# Antibody substitutions against a Listeria Knr4/Smi1-like protein

The target is a Knr4/Smi1-like domain-containing protein from Listeria, possibly a single domain of it: MARNTKLARENGLSDAFIAIAEDGTGDLLCLRIGDSAELLREVYVWLHETCECEQIYRDLGEMIRMQE

The starting antibody Fv, numbered sequentially along each chain, is: VH: QVQLVQSGAEVKKPGASVKVSCKASGYNFTKYSIHWVRQAPGQGLEWMGTIHPRYGVTNYAQKFQGRVSMTRDTSTSTVYMELSSLRYEDTAVYYCARSYSIVSKSPSSPDVVYLDYWGQGTLVTVSS VL: QSVLTQPASVSGSPGQSITISCTGTSSDIGRNNYVSWYQQHPGKAPKLMIYENSKRASGVSSRFSGSKSGNTASLTISGLQAEDEADYYCFSEASDLSYVFGGGTKLTVL

All structures and binding outcomes here, however plausible, are computed rather than measured.

## Design 1: VH p.Ser99His

In terms of predicted binding, VH p.Ser99His is a large improvement over the starting design. Ser99, in CDR-H3, has no consistent target contact, whereas histidine rests against Glu54 on a target strand. VH Ser101 loses its packing with that glutamate, and VH Tyr55 replaces VH Arg54 in packing against target Asp23. The larger ring probably fills space that serine leaves empty. This design becomes the baseline.

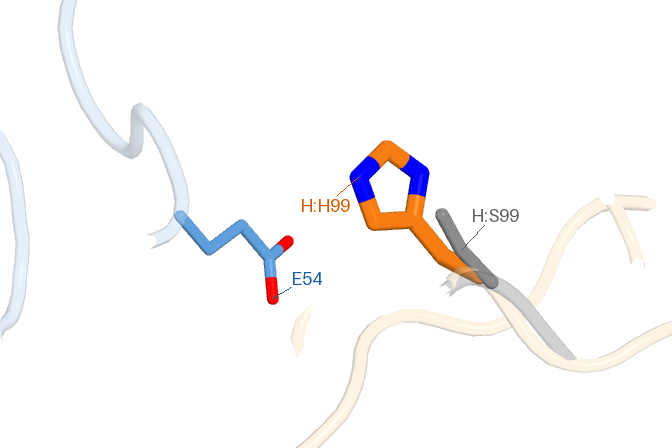
VH p.Ser99His beside target Glu54, with the old side chain gray, the new one orange and target residues blue. Throughout, dashed lines are the polar contacts of just the one model drawn; a bond that most other predictions lack is treated as absent in the text.

## Design 2: VL p.Asp96Arg

The VL p.Asp96Arg change is predicted to be neutral for binding. In CDR-L3, arginine turns an unfavorable approach to target Glu42 into a salt bridge and adds a hydrogen bond to target Tyr44, keeping those to Gln55 and Arg58. However, VH Asp111 loses its salt bridge with target Arg32 and its packing against Tyr44, which may cancel the benefit. The baseline stands.

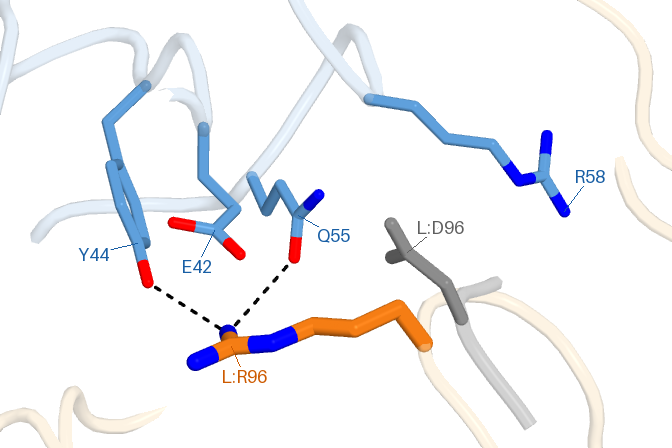
VL p.Asp96Arg with target Glu42, Tyr44, Gln55 and Arg58.

## Design 3: VL p.Leu97Gly

With VL p.Leu97Gly, predicted binding suffers greatly. This CDR-L3 leucine lies against target Gln55 and Arg58, and without it the antibody cannot be placed reliably on the target. Glycine removes the nonpolar surface and may also loosen the loop. Leucine is retained.

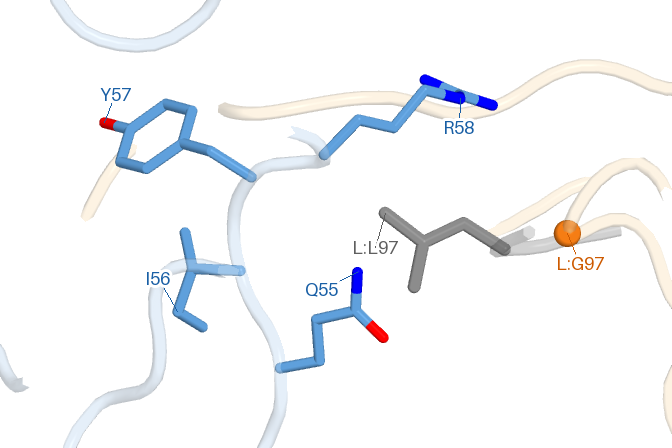
VL p.Leu97Gly, laid onto the earlier design's pose, with target Gln55, Ile56, Tyr57 and Arg58.

## Design 4: VH p.Arg54Leu + VH p.Ser108Tyr

The predicted outcome for VH p.Arg54Leu + VH p.Ser108Tyr, relative to the baseline, is a large loss. Arg54, in CDR-H2, engages target Asp23 through a salt bridge and a backbone hydrogen bond, while Ser108, in CDR-H3, only grazes target Asp35. The variant has no dependable binding geometry. Leucine cannot replace those polar interactions, but the bulky tyrosine could also be responsible. Neither is kept.

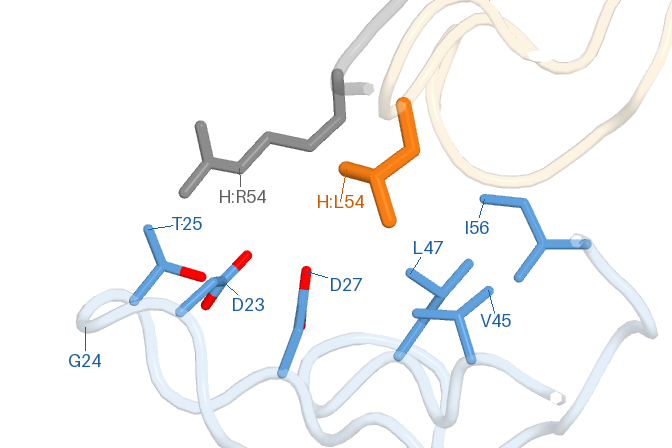
VH p.Arg54Leu near target Asp23, Thr25 and Asp27.

## Design 5: VH p.Lys31His

In predicted binding, VH p.Lys31His is neither a gain nor a loss against the baseline. The CDR-H1 lysine forms a salt bridge with target Asp27 and a hydrogen bond to target Thr25. Histidine gives up both, but stays against target Leu47 and reaches Glu49. VH Arg54 takes over the bond to Thr25, so the neighborhood appears able to compensate. Lysine stays.

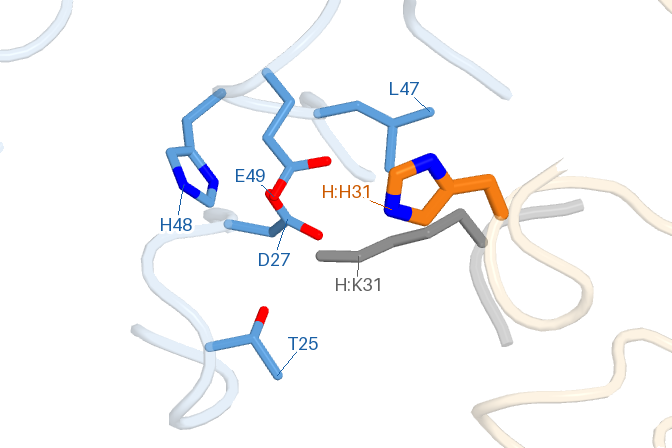
VH p.Lys31His with target Thr25, Asp27, Leu47 and Glu49.

## Design 6: VH p.Asp111Pro + VL p.Asp96Gly

The combination VH p.Asp111Pro + VL p.Asp96Gly is expected to be neutral for binding. Proline in CDR-H3 forfeits the salt bridge to target Arg32 and the hydrogen bond to target Tyr44. Glycine in CDR-L3 loses the bond to target Gln55, but removes a negative charge near target Glu42 and keeps the main-chain bond to Arg58. Either the effects offset each other or neither aspartate contributes much. The baseline is unchanged.

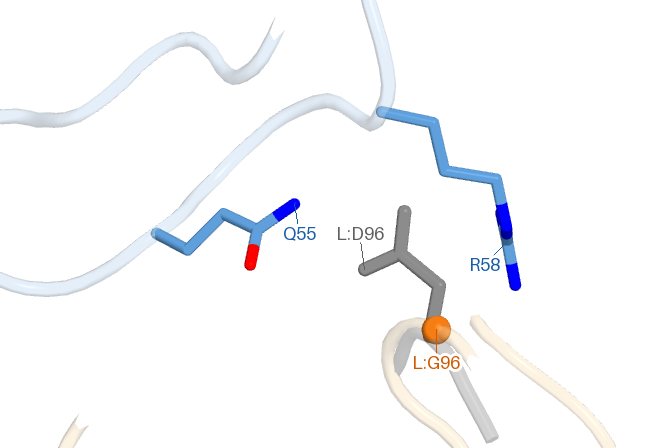
VL p.Asp96Gly beside target Gln55 and Arg58.

## Design 7: VH p.Ser101Asp

With VH p.Ser101Asp, modelled binding suffers severely. The CDR-H3 serine hydrogen-bonds to the backbone of target Cys53, and the aspartate variant yields no trustworthy placement. Cys53 sits between Glu52 and Glu54, so a carboxylate probably meets repulsion where a small, neutral hydroxyl fits. Serine is retained.

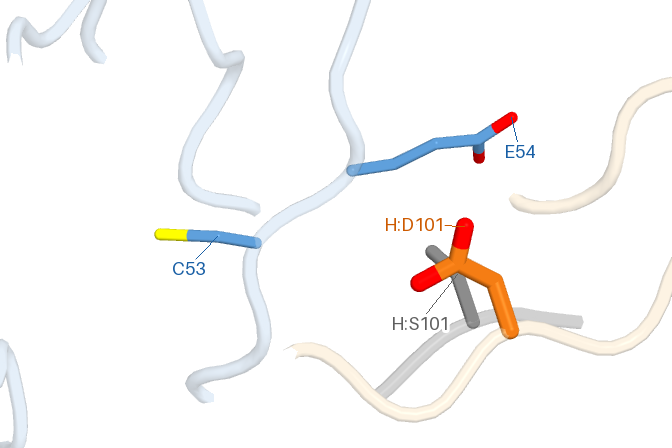
VH p.Ser101Asp beside target Cys53 and Glu54.

## Design 8: VH p.Lys105Asp + VH p.Ser106Thr

The predicted outcome for VH p.Lys105Asp + VH p.Ser106Thr, compared with the baseline, is a gain. In CDR-H3, Lys105 only brushes target Ser14, Ala16 and Arg32, whereas aspartate hydrogen-bonds to Ser14. Position 106 trades a main-chain bond to Arg32 for a marginal contact. Removing a positive charge near that arginine may help, although the two contributions cannot be separated. Both enter the baseline.

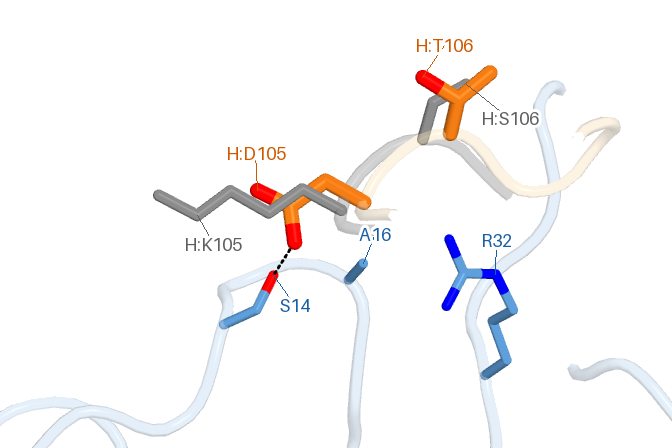
VH p.Lys105Asp + VH p.Ser106Thr with target Ser14, Ala16 and Arg32.

## Design 9: VH p.Ser101Asp

In terms of predicted binding, VH p.Ser101Asp is a large step backward from the updated baseline. Serine again bonds to the backbone of target Cys53, and aspartate again leaves the complex without a credible geometry. The repetition suggests a local mismatch that the changes further along the loop do not relieve. Serine stays.

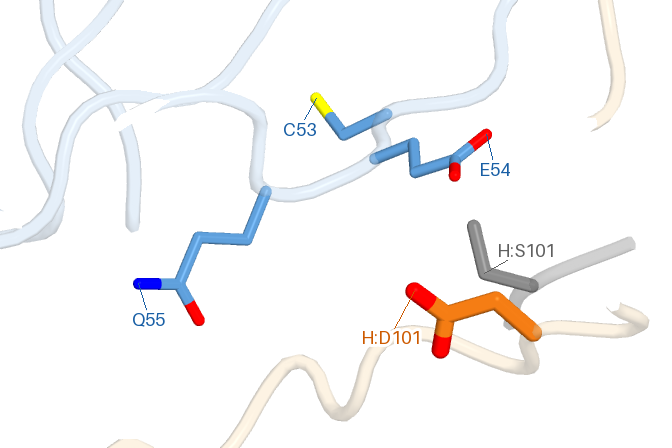
VH p.Ser101Asp with target Cys53, Glu54 and Gln55.

## Design 10: VH p.Asp111Trp

The VH p.Asp111Trp change is predicted to hurt binding substantially. Tryptophan, like aspartate, touches and hydrogen-bonds to target Tyr44, so the local contacts do not explain the result. Elsewhere, VH Ser33 loses its main-chain bond to target Glu54, and VH Pro107 leaves target Asp35. Since proline is tolerated here in Design 6, the likelier problem is bulk that shifts the loops. Aspartate is retained.

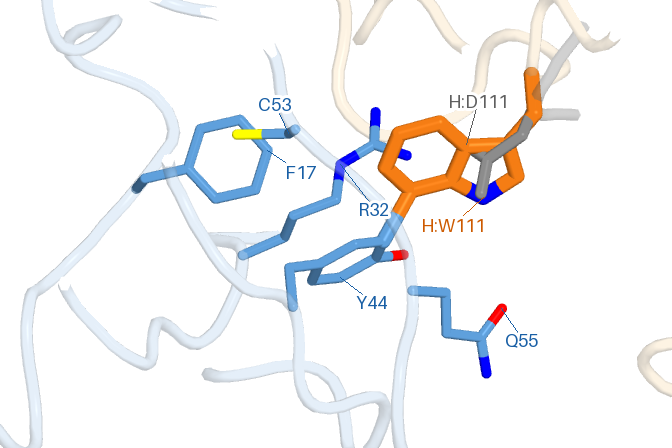
VH p.Asp111Trp among target Phe17, Arg32, Tyr44, Cys53 and Gln55.

## Design 11: VH p.Pro107Gln

With VH p.Pro107Gln, predicted binding suffers. This CDR-H3 proline lies against Gly34 and Asp35 in a target loop. Glutamine instead bonds to the Asp35 backbone and reaches target Leu40. The new hydrogen bond apparently does not repay the loss of a snug ring that also restrains the antibody loop. Proline stays.

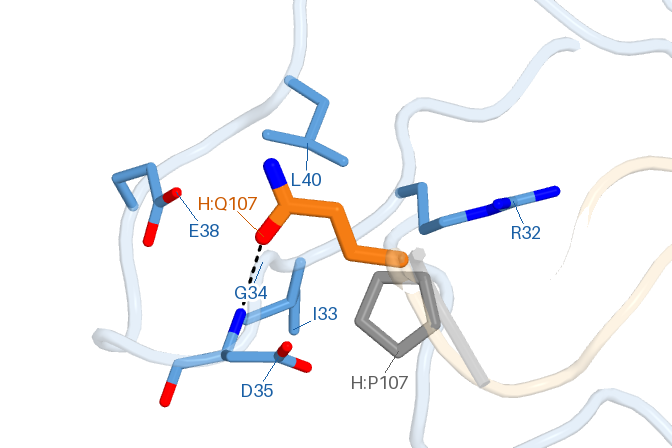
VH p.Pro107Gln with target Gly34, Asp35 and Leu40.

## Design 12: VH p.Tyr100Arg

The computed binding outcome for VH p.Tyr100Arg, set against the baseline, is a gain. In CDR-H3, tyrosine's packing and hydrogen bond with target Glu52 give way to a salt bridge. VH Val103 also settles against target Arg32, although VH Asp105 loses its bond to target Ser14. A positive charge plausibly suits this acidic strand better than a neutral donor. Arginine joins the baseline.

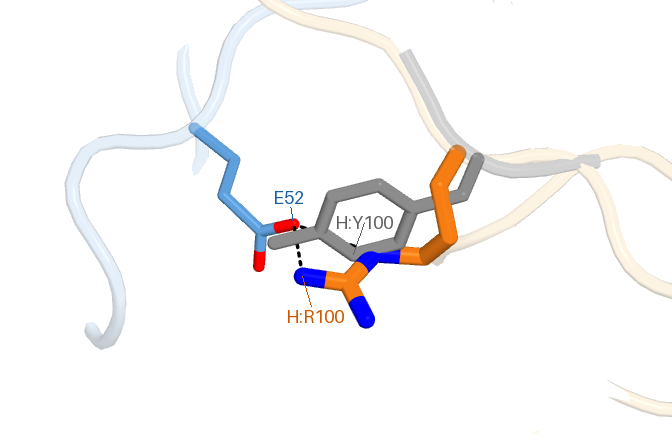
VH p.Tyr100Arg beside target Glu52.

## Design 13: VH p.Asn59Tyr + VL p.Asp96Arg

In predicted binding, VH p.Asn59Tyr + VL p.Asp96Arg is an improvement over the baseline. Asn59, in CDR-H2, only hydrogen-bonds to target Arg58. Tyrosine lies against Arg58 and the target's helical Glu62 and Met66, bonding to Glu62 and the Ile56 backbone. VL Arg96 exchanges aspartate's salt bridge with target Arg41 for one with Glu42, and adds a bond to Tyr44.

The arginine alone is neutral in Design 2, which points toward tyrosine, but the background differs and tyrosine is not tested alone. Both are carried forward.

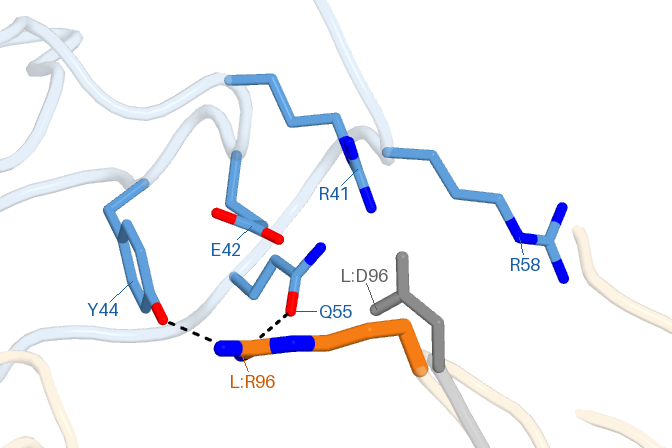
VL p.Asp96Arg with target Arg41, Glu42, Tyr44, Gln55 and Arg58.

## Design 14: VH p.Tyr59Asp + VH p.Asp105Asn

The VH p.Tyr59Asp + VH p.Asp105Asn change is predicted to hurt binding. Asp59 forms a salt bridge with target Arg58, but gives up the ring's packing and hydrogen bonds and brings a like charge near target Glu62. Asn105 preserves the bonds to target Ser14 and Arg32. Position 59 is therefore the likelier cause, though the lost charge at 105 may matter too. Neither is adopted.

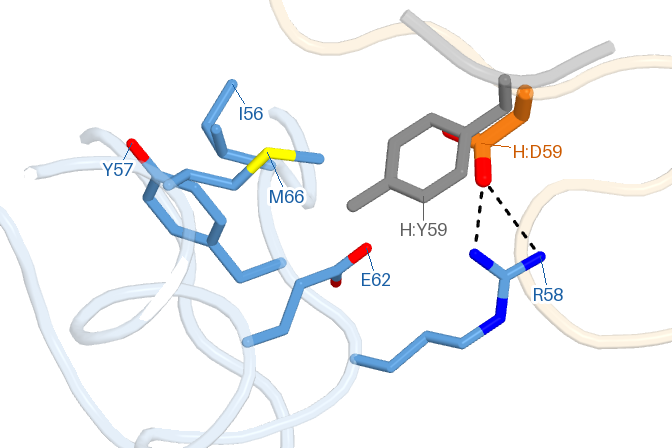
VH p.Tyr59Asp with target Ile56, Arg58, Glu62 and Met66.

## Design 15: VH p.Arg100Gln + VH p.Ser109Phe

With VH p.Arg100Gln + VH p.Ser109Phe, expected binding suffers. Glutamine reduces the salt bridge with target Glu52 to a hydrogen bond. Ser109, also in CDR-H3, skims target Arg32, while phenylalanine finds no lasting contact. VH Asp105 and VH Thr106 lose bonds to target Ser14 and Arg32, respectively. The result fits a preference for positive charge at 100, but phenylalanine may also disturb the loop. The baseline stands.

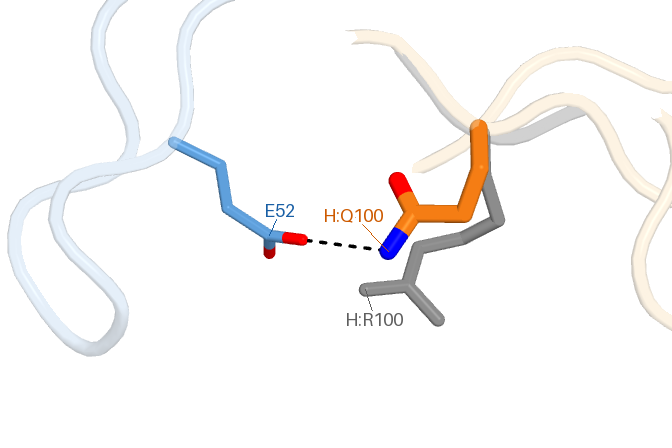
VH p.Arg100Gln beside target Glu52.

## Design 16: VH p.Tyr59Phe + VL p.Arg96Lys

The predicted outcome for VH p.Tyr59Phe + VL p.Arg96Lys, relative to the baseline, is a loss. Phenylalanine keeps the ring's packing but lacks the hydroxyl that bonds to target Ile56 and Glu62. Lysine still touches target Glu42, yet loses the salt bridge and the bonds to target Tyr44 and Gln55. Both conservative substitutions remove polar interactions, and either could account for the decline. Neither is kept.

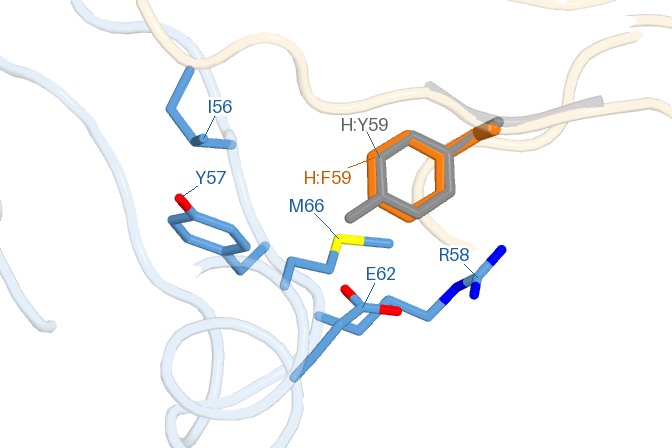
VH p.Tyr59Phe with target Ile56, Arg58, Glu62 and Met66.

## Design 17: VH p.Tyr55Ser

In terms of predicted binding, VH p.Tyr55Ser is a major step backward from the baseline. This CDR-H2 tyrosine covers target Leu29, Val45 and Ile56 while hydrogen-bonding to target Asp23. Serine bonds to the Ile56 backbone and touches target Tyr57, but leaves the hydrophobic patch. VH Lys31, Arg54 and Tyr59 also lose hydrogen bonds, suggesting that the ring anchors the surrounding interface. Tyrosine is retained.

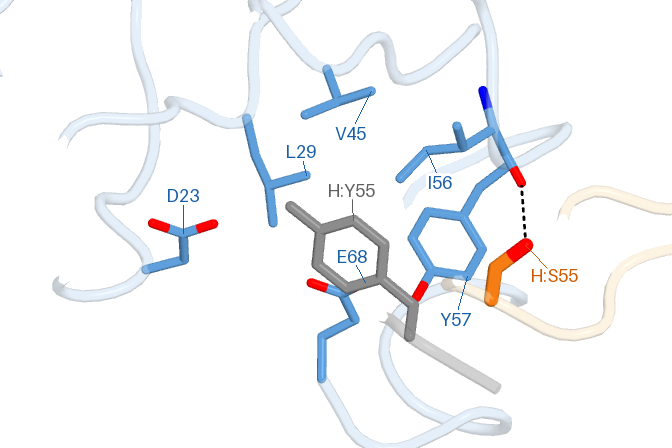
VH p.Tyr55Ser with target Asp23, Leu29, Val45, Ile56 and Tyr57.

## Design 18: VH p.Ser101Tyr + VL p.Leu97Met

The VH p.Ser101Tyr + VL p.Leu97Met change is predicted to hurt binding badly. Tyrosine lies against target Glu54 and Gln55 but loses serine's bond to the Cys53 backbone. Methionine keeps only Gln55 from leucine's contacts with target Gln55, Tyr57 and Arg58. Both positions are sensitive in earlier designs, so either substitution could be responsible. Neither is carried forward.

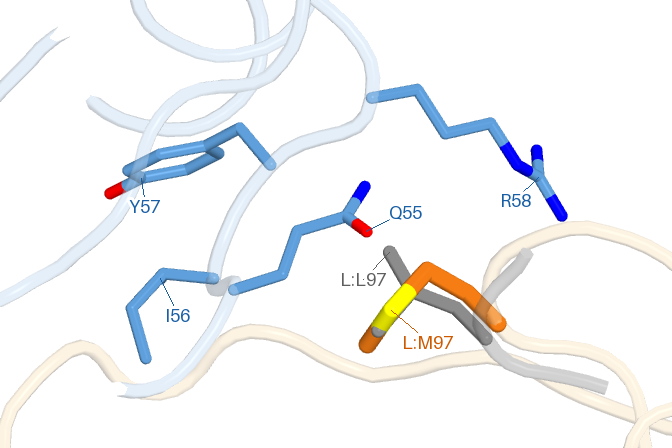
VL p.Leu97Met with target Gln55, Ile56, Tyr57 and Arg58.

## The final design

The best overall is Design 13, which carries VH p.Asn59Tyr + VH p.Ser99His + VH p.Tyr100Arg + VH p.Lys105Asp + VH p.Ser106Thr + VL p.Asp96Arg. It is predicted to bind far better than the starting design, with a confidently modelled interface.

Its sequence is: VH: QVQLVQSGAEVKKPGASVKVSCKASGYNFTKYSIHWVRQAPGQGLEWMGTIHPRYGVTYYAQKFQGRVSMTRDTSTSTVYMELSSLRYEDTAVYYCARHRSIVSDTPSSPDVVYLDYWGQGTLVTVSS VL: QSVLTQPASVSGSPGQSITISCTGTSSDIGRNNYVSWYQQHPGKAPKLMIYENSKRASGVSSRFSGSKSGNTASLTISGLQAEDEADYYCFSEASRLSYVFGGGTKLTVL

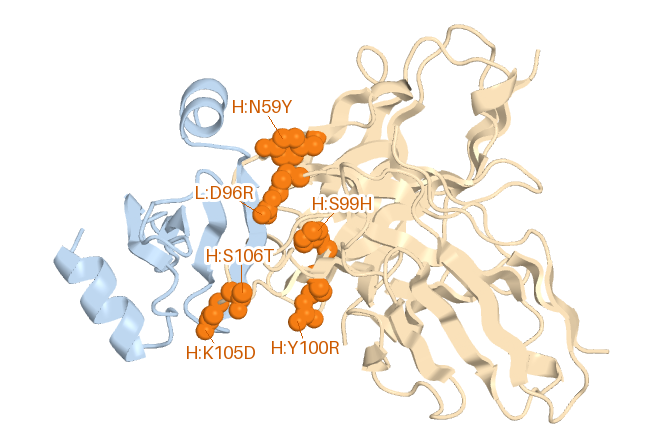
The whole final complex, with the target pale blue, the binder pale orange and side chains that differ from the start as orange spheres.

## What this target wants from a binder

Along the target strand from Glu52 to Glu54, the predictions favor histidine at VH 99, a positive arginine at VH 100 and a small, neutral serine at VH 101. They favor tyrosine at VH 55, covering target Leu29, Val45 and Ile56, along with leucine at VL 97 and proline at VH 107 for close packing.

Support from paired substitutions is less direct. It favors tyrosine at VH 59, whose ring and hydroxyl both engage the target, arginine at VH 54 facing target Asp23, and aspartate with threonine at VH 105 and 106. VL Arg96 complements target Glu42 but shows no predicted benefit alone, and VH 31 accepts either lysine or histidine.

The predictions argue against negative charge at VH 101, a bulky ring at VH 111, and small side chains at VH 55 or VL 97. In these models, a new hydrogen bond is generally a poor trade for well-fitted packing.